# A nanobody against a Cytophagales RNA polymerase sigma-70 factor

The target was an RNA polymerase sigma-70 factor from Cytophagales: MKPIDDNALYEKVKNGDLAAYEQIFKFHYPGISRYAASIVRDLTIGEEIAQEVLMYIWEKRHQINLNTSLKAYIYSSVKNKCINYIKLELPKLQSTTDLEQISSFTSSGMTTDDTELLKKKIQYAIDQLPEKCRNIFVLSRYGGLTYAEIAEDLEISVKTVENQMSIALKKLKESLSEELKEYRIK

The starting nanobody, numbered sequentially rather than by an antibody scheme, was: EVQLVESGGGVVQPGRSLRLSCAASGFSFNDFLMHWVRQAPGKGLEWIGNIFGSFGIKYNPSLKSLVTISRDDSTNTLYLQMNSLRAEDTAIYYCARSPLKHWGRPYNLDYFDYWGKGTLVTVSS

This is the structural model for those sequences.
Amino acid sequence: MKPIDDNALYEKVKNGDLAAYEQIFKFHYPGISRYAASIVRDLTIGEEIAQEVLMYIWEKRHQINLNTSLKAYIYSSVKNKCINYIKLELPKLQSTTDLEQISSFTSSGMTTDDTELLKKKIQYAIDQLPEKCRNIFVLSRYGGLTYAEIAEDLEISVKTVENQMSIALKKLKESLSEELKEYRIK
Amino acid sequence: EVQLVESGGGVVQPGRSLRLSCAASGFSFNDFLMHWVRQAPGKGLEWIGNIFGSFGIKYNPSLKSLVTISRDDSTNTLYLQMNSLRAEDTAIYYCARSPLKHWGRPYNLDYFDYWGKGTLVTVSS
């Protein structure tokens, strides 16, 4: 892994240096694609968001004034687009959890060790959450948003966010009762 | 003045390869997405793909195995390499450009602000 100097490369980008931009793109694209995909739960949409954010940096290279690091700007931009995608999709995705996926996973047994099994059980339980509370849970735990930020961005009340998080945590606790009791933070 | 001039069309036998060129002037390739689009006789426009730099190439999935898009920044020229040509590839081939902001999204022909006049490719025995 070769580190890059974002600030030095960005100064070259502002002056039209496409080779400097390519270095920024190749370094950041894999990470922000995975970040976006984990939030929106769709690899294709995550890749589109990552590409759009990085292209905007080139397109507006003469107009963007960074008050923070380039990395911080990129991740904030990706987060905001992910939130906008979820807000658009939230009214369309009122559906029940598909329980048939549970049976396919439970038949596989242990893979490597208890830590890896626990991680898989936790991820499976998250995937089984009802869509509305799952999306809010992912924004909080993976996206790092406060309840107030989630409420503002999704145009719902903080009370609704709190309620949906409570539902999510209760369902996860019920699904993982022994595992969560031993590993849960108080 | 913005100009896009396609060349390299003509009659070609099935199974052969052909390379089309698009000479661009009046703007910098680095400020726009460049596209190839085709129109078969009696049919609508079909997007082939686009390119930005040497690393931002996207293709229509149905044509991906047939075509390669490239560009030469020193001559401001866009290329379309087509392989294993079939009769159904007979079409007028256009180059076009669009604003960079659309790169990460599915193409929309309404985004294209300039089009070339096209070059005809006829695939026949």

Every structure and effect described here was computed from a model of the interface, not measured.

## The aromatic contacts of CDR2 and CDR3

Round 1 swapped the binder's phenylalanine 52 to tyrosine, in CDR2, where the ring lay against the target's Leu18, Tyr21, Met55 and Trp58. Predicted affinity for the variant went down, and the starting design stayed. The variant could not be placed reliably, perhaps because this largely nonpolar patch offered a buried hydroxyl no partner.

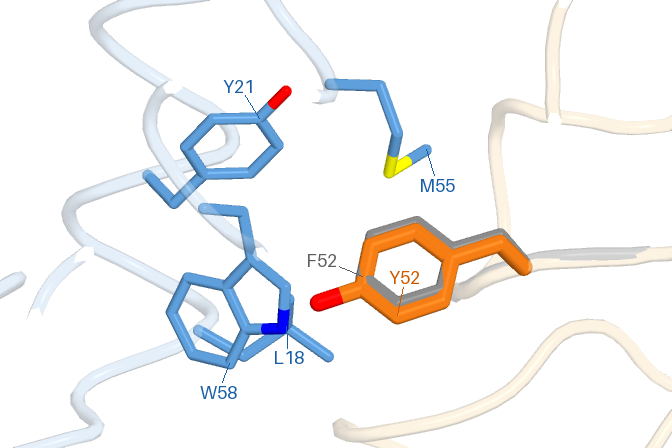
Phenylalanine 52 to tyrosine, overlaid on the earlier pose, with the old side chain gray, the new one orange and target Leu18, Tyr21, Met55 and Trp58 blue. In every panel, a dashed line is a polar contact in that particular model; only those that persist from model to model count as bonds in the text.

Round 2 changed tryptophan 103 to tyrosine in CDR3, where the indole touched the target's Phe25, Gln51 and Met55. Scored against the target, the variant showed a gain in predicted affinity and became the running best. Tyr103 kept the same partners, so the smaller ring may simply have fitted among them more easily.

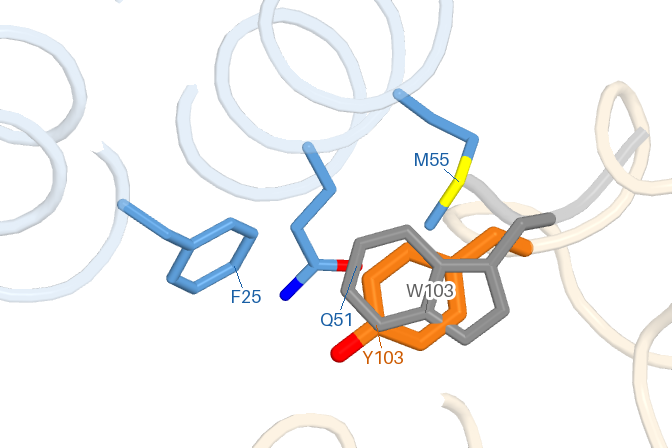
Tryptophan 103 to tyrosine, with target Phe25, Gln51 and Met55.

Round 3 swapped the neighboring glycine 104 to phenylalanine, at a spot that only grazed the target's Glu48 and Gln51. The computed effect on binding, judged against the running best, was a reduction. No dependable pose emerged. The loop may have lacked room for a ring, or needed glycine's backbone freedom.

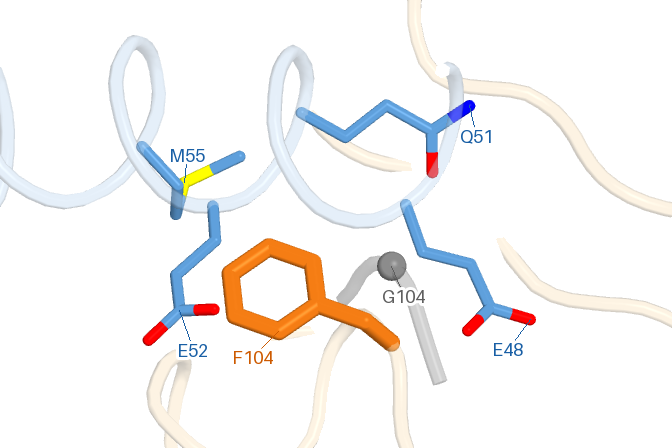
Glycine 104 to phenylalanine, with target Glu48, Gln51, Glu52 and Met55.

## The CDR1 edge

Round 4 changed asparagine 30 to serine. The asparagine rested on the target's Trp58 and made a backbone hydrogen bond to it. Predicted affinity fell. Serine kept the bond but lost the packing, probably because it was too short. Elsewhere, a hydrogen bond from binder Lys58 to target Gln51 disappeared.

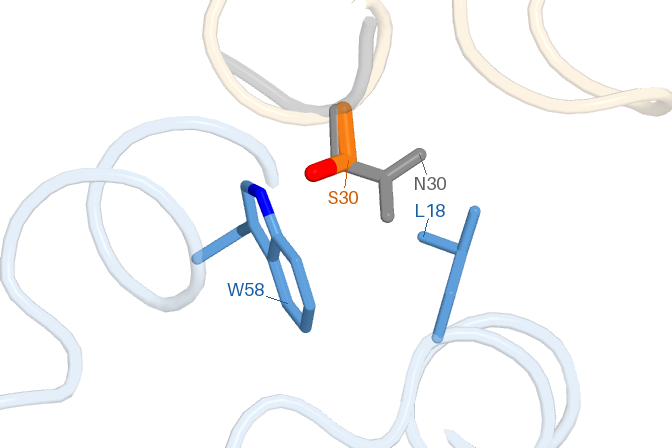
Asparagine 30 to serine, with target Leu18 and Trp58.

## The helical face from target Leu18 to Trp58

Round 5 swapped CDR2's phenylalanine 55 to leucine, replacing a ring that lay along the target's Tyr21, Glu22 and Phe25. The variant registered a loss in modelled affinity. Its placement was uncertain, but a branched side chain may have been a poor substitute for a flat ring beside the target's aromatics.

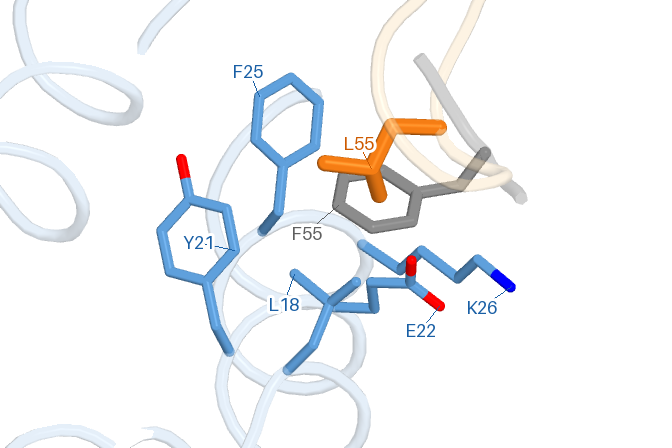
Phenylalanine 55 to leucine, with target Leu18, Tyr21, Glu22, Phe25 and Lys26.

Round 6 took the same phenylalanine 55 to tyrosine, starting from the same contacts. The effect on predicted binding was a large reduction, and no convincing complex formed in the model. An aromatic ring was apparently not enough: the hydroxyl may have been crowded, or stripped of water without compensation.

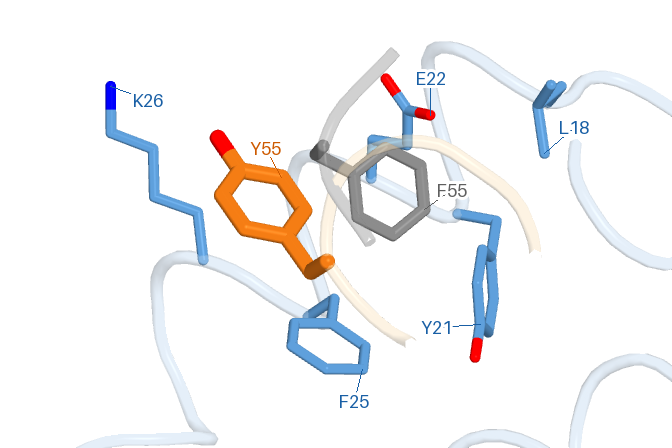
Phenylalanine 55 to tyrosine, with target Leu18, Tyr21, Glu22, Phe25 and Lys26.

Round 7 repeated phenylalanine 52 to tyrosine, now in the binder carrying Tyr103. The original ring still met the target's Leu18, Tyr21, Met55 and Trp58. Predicted affinity dropped sharply, again without a trustworthy pose. Losses in both backgrounds suggested that the hydroxyl itself was the difficulty.

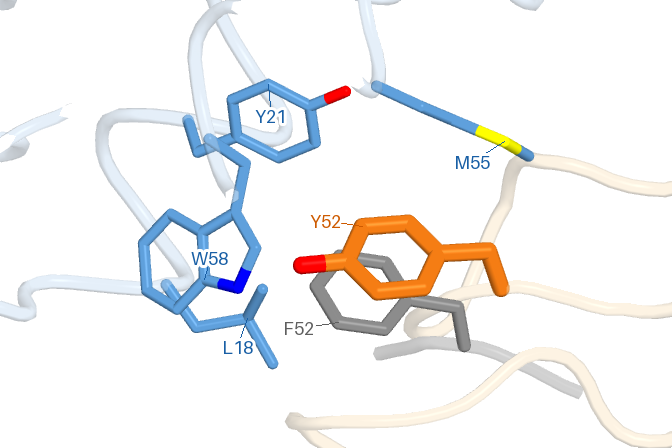
Phenylalanine 52 to tyrosine, with target Leu18, Tyr21, Met55 and Trp58.

Round 8 changed the binder's tyrosine 103 to phenylalanine, removing the hydroxyl from a ring that contacted the target's Phe25, Gln51 and Met55. The variant showed essentially no change in computed affinity, and tyrosine stayed. Phe103 touched Gln51 and Met55 but not Phe25, and binder Lys58 lost its bond to target Gln51. Neither that bond nor the hydroxyl seemed essential, which left lost packing as the likelier explanation for round 4.

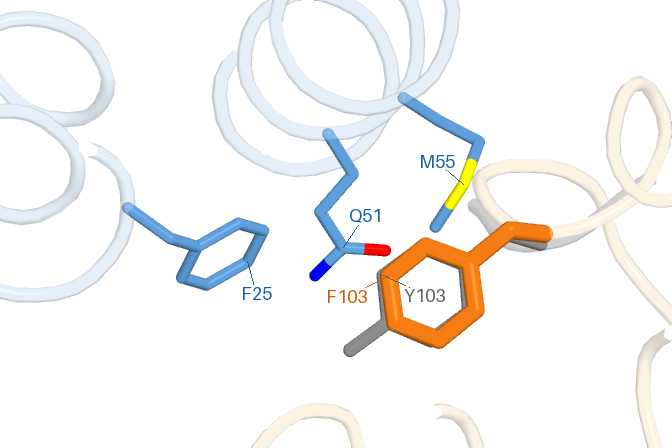
Tyrosine 103 to phenylalanine, with target Phe25, Gln51 and Met55.

Round 9 swapped the binder's phenylalanine 52 to leucine, amid the target's Leu18, Tyr21, Met55 and Trp58. Against the running best, the predicted effect on binding was a large reduction. The model found no reliable arrangement. Together with the tyrosine results, this suggested that the site needed phenylalanine's shape as well as its nonpolar character.

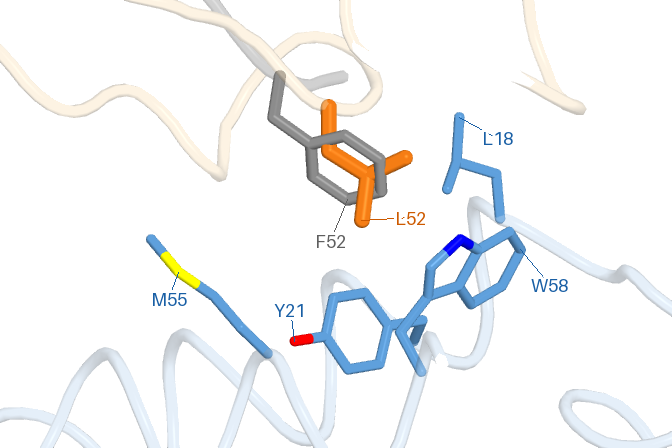
Phenylalanine 52 to leucine, with target Leu18, Tyr21, Met55 and Trp58.

Round 10 changed the binder's tyrosine 103 to methionine, putting a flexible chain where the ring met the target's Phe25, Gln51 and Met55. Expected affinity went down, and the binding geometry was left uncertain. Methionine probably could not supply the rigid, flat surface that tyrosine and phenylalanine shared.

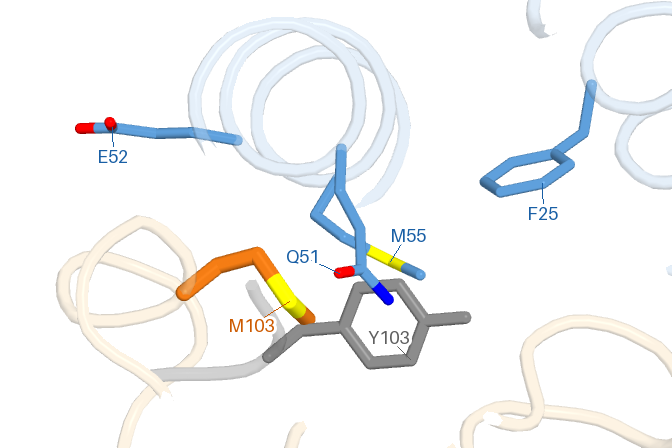
Tyrosine 103 to methionine, with target Phe25, Gln51, Glu52 and Met55.

Round 11 swapped CDR3's arginine 105 to lysine. The arginine formed a salt bridge with the target's Glu52. The variant came out about level in predicted affinity, so arginine was retained. Lys105 only brushed Glu52, implying that the bridge contributed little or that a nearby positive charge sufficed.

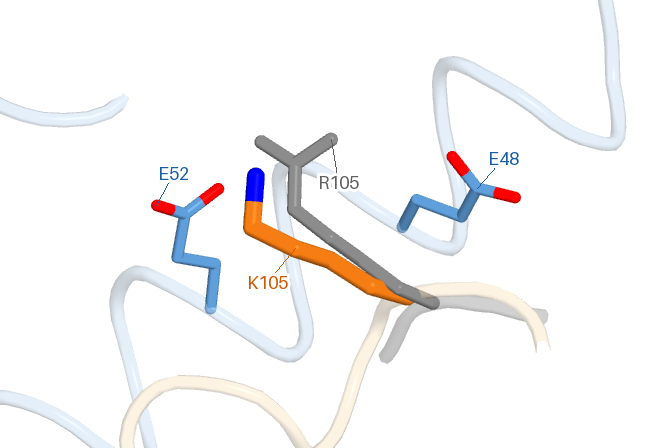
Arginine 105 to lysine, with target Glu48 and Glu52.

Round 12 changed glycine 56 to leucine, at a CDR2 position with no consistent target contact. The effect on modelled binding was an improvement, and the swap joined Tyr103 in the running best. Leu56 reached the target's Phe25, while binder Tyr103 gave up its own contact with that ring. Leucine may have covered this nonpolar surface better than the tyrosine had.

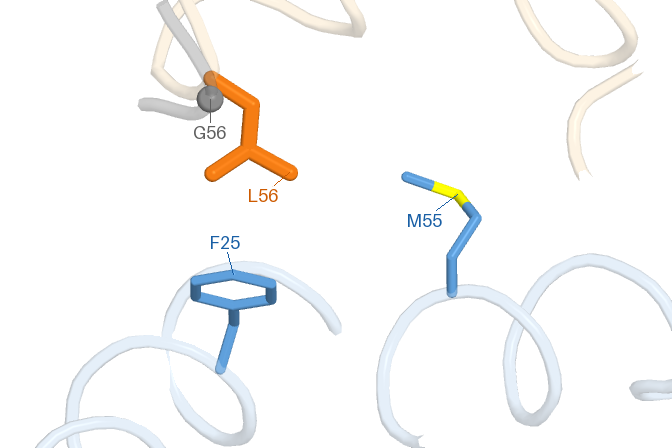
Glycine 56 to leucine, with target Phe25 and Met55.

## CDR3 along target Gln51 to Glu59

Round 13 swapped the binder's leucine 100 to tyrosine, where the leucine sat against the target's Met55 and Glu59. Predicted affinity fell steeply. With no credible pose to inspect, one plausible reading was that a long, rigid side chain with a polar tip did not fit leucine's space.

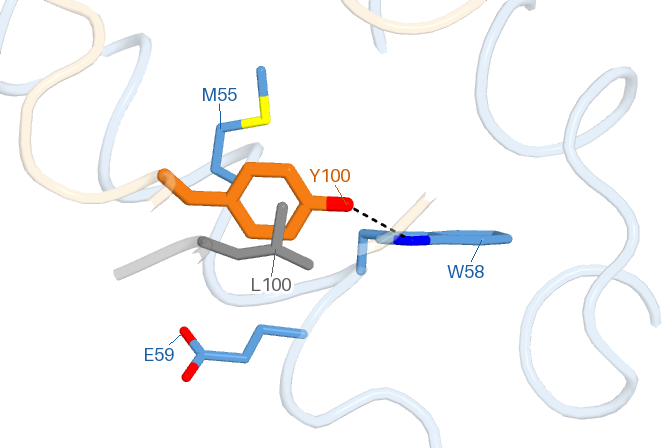
Leucine 100 to tyrosine, with target Met55, Trp58 and Glu59.

Round 14 changed the binder's tyrosine 103 to lysine. By then the ring rested on the target's Gln51 and Met55. The variant showed a loss in computed affinity. Lys103 made no lasting contact, binder Leu56 picked up Gln51 and Met55, and binder Arg105 lost its salt bridge to target Glu52. Even near acidic residues, a positive charge apparently could not replace the ring's packing.

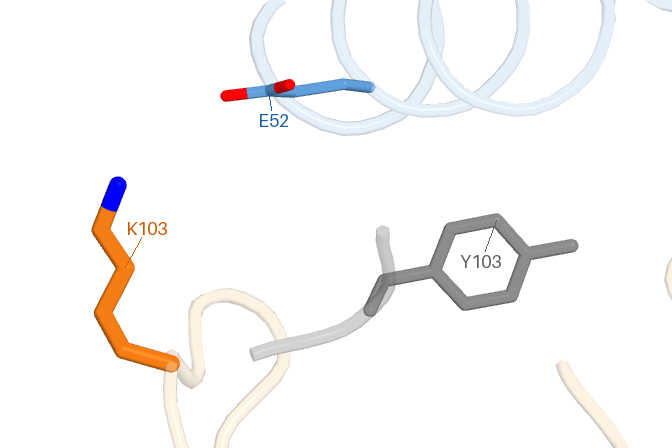
Tyrosine 103 to lysine, with the old binder overlaid on the new pose and target Glu52 drawn.

Round 15 took the binder's leucine 100 to phenylalanine, again beside the target's Met55 and Glu59. Judged against the running best, predicted binding was reduced. Phe100 kept both contacts and added target Trp58, while the bridge from binder Arg105 to target Glu52 disappeared. Losing that bridge had cost little in round 11, so the contacts did not fully explain the result. Both rings tried here may have been bulky enough to displace the loop.

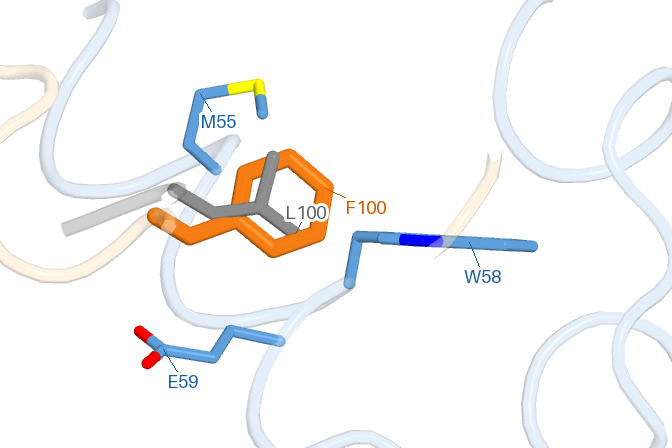
Leucine 100 to phenylalanine, with target Met55, Trp58 and Glu59.

Round 16 swapped the binder's histidine 102 to glycine. The histidine had no stable contact with the target. Predicted affinity went up, and the swap was kept. Gly102 made no regular contact either, but its neighbor Tyr103 gained a backbone-to-backbone hydrogen bond with the target's Glu52. Glycine probably let the loop settle into a shape that allowed this bond.

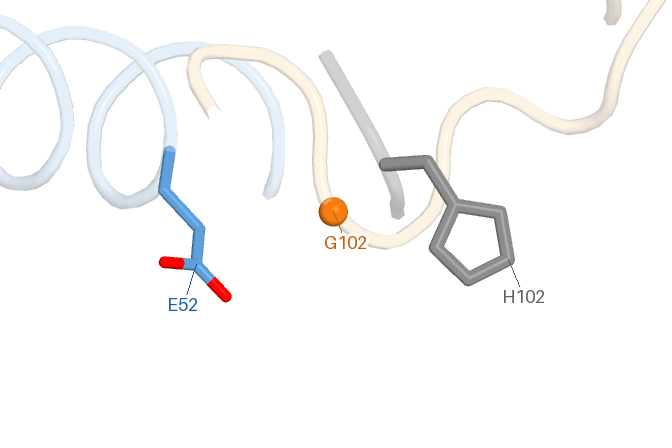
Histidine 102 to glycine, with target Glu52.

## The whole interface

The best design combined tryptophan 103 to tyrosine, glycine 56 to leucine and histidine 102 to glycine. Its predicted binding was far better than that of the starting design, with moderate confidence in the modelled interface.

Its sequence was: EVQLVESGGGVVQPGRSLRLSCAASGFSFNDFLMHWVRQAPGKGLEWIGNIFGSFLIKYNPSLKSLVTISRDDSTNTLYLQMNSLRAEDTAIYYCARSPLKGYGRPYNLDYFDYWGKGTLVTVSS

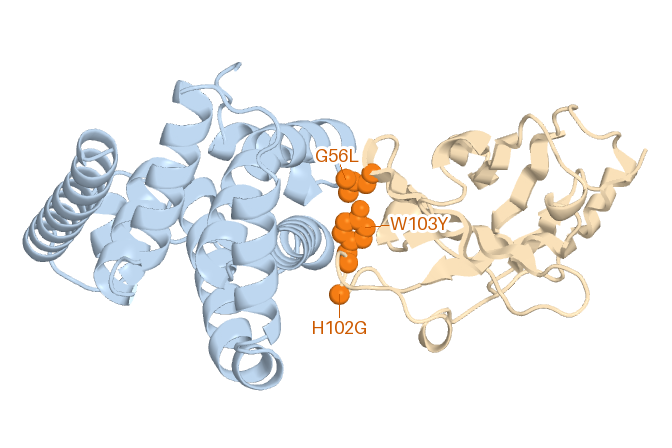
The final complex, with the target pale blue, the binder pale orange and the side chains that differ from the start as orange spheres.

The predictions favored closely fitted nonpolar side chains against this target's helices. In CDR2, that meant phenylalanine at 52 against target Leu18, Tyr21, Met55 and Trp58, phenylalanine at 55 along target Tyr21, Glu22, Phe25 and Lys26, and leucine at 56 over target Phe25. In CDR3, they favored leucine at 100, glycine at 102 and a single aromatic ring at 103, where tyrosine and phenylalanine did about equally well.

Around this core, asparagine was preferred to serine at binder position 30, and either arginine or lysine served at 105. Binder Asp31 paired with target Arg61, and binder Lys58 with target Gln51, although neither position was varied. The predictions argued against tyrosine or leucine at binder positions 52 and 55, aromatic bulk at 100 or 104, and methionine or lysine in place of the ring at 103.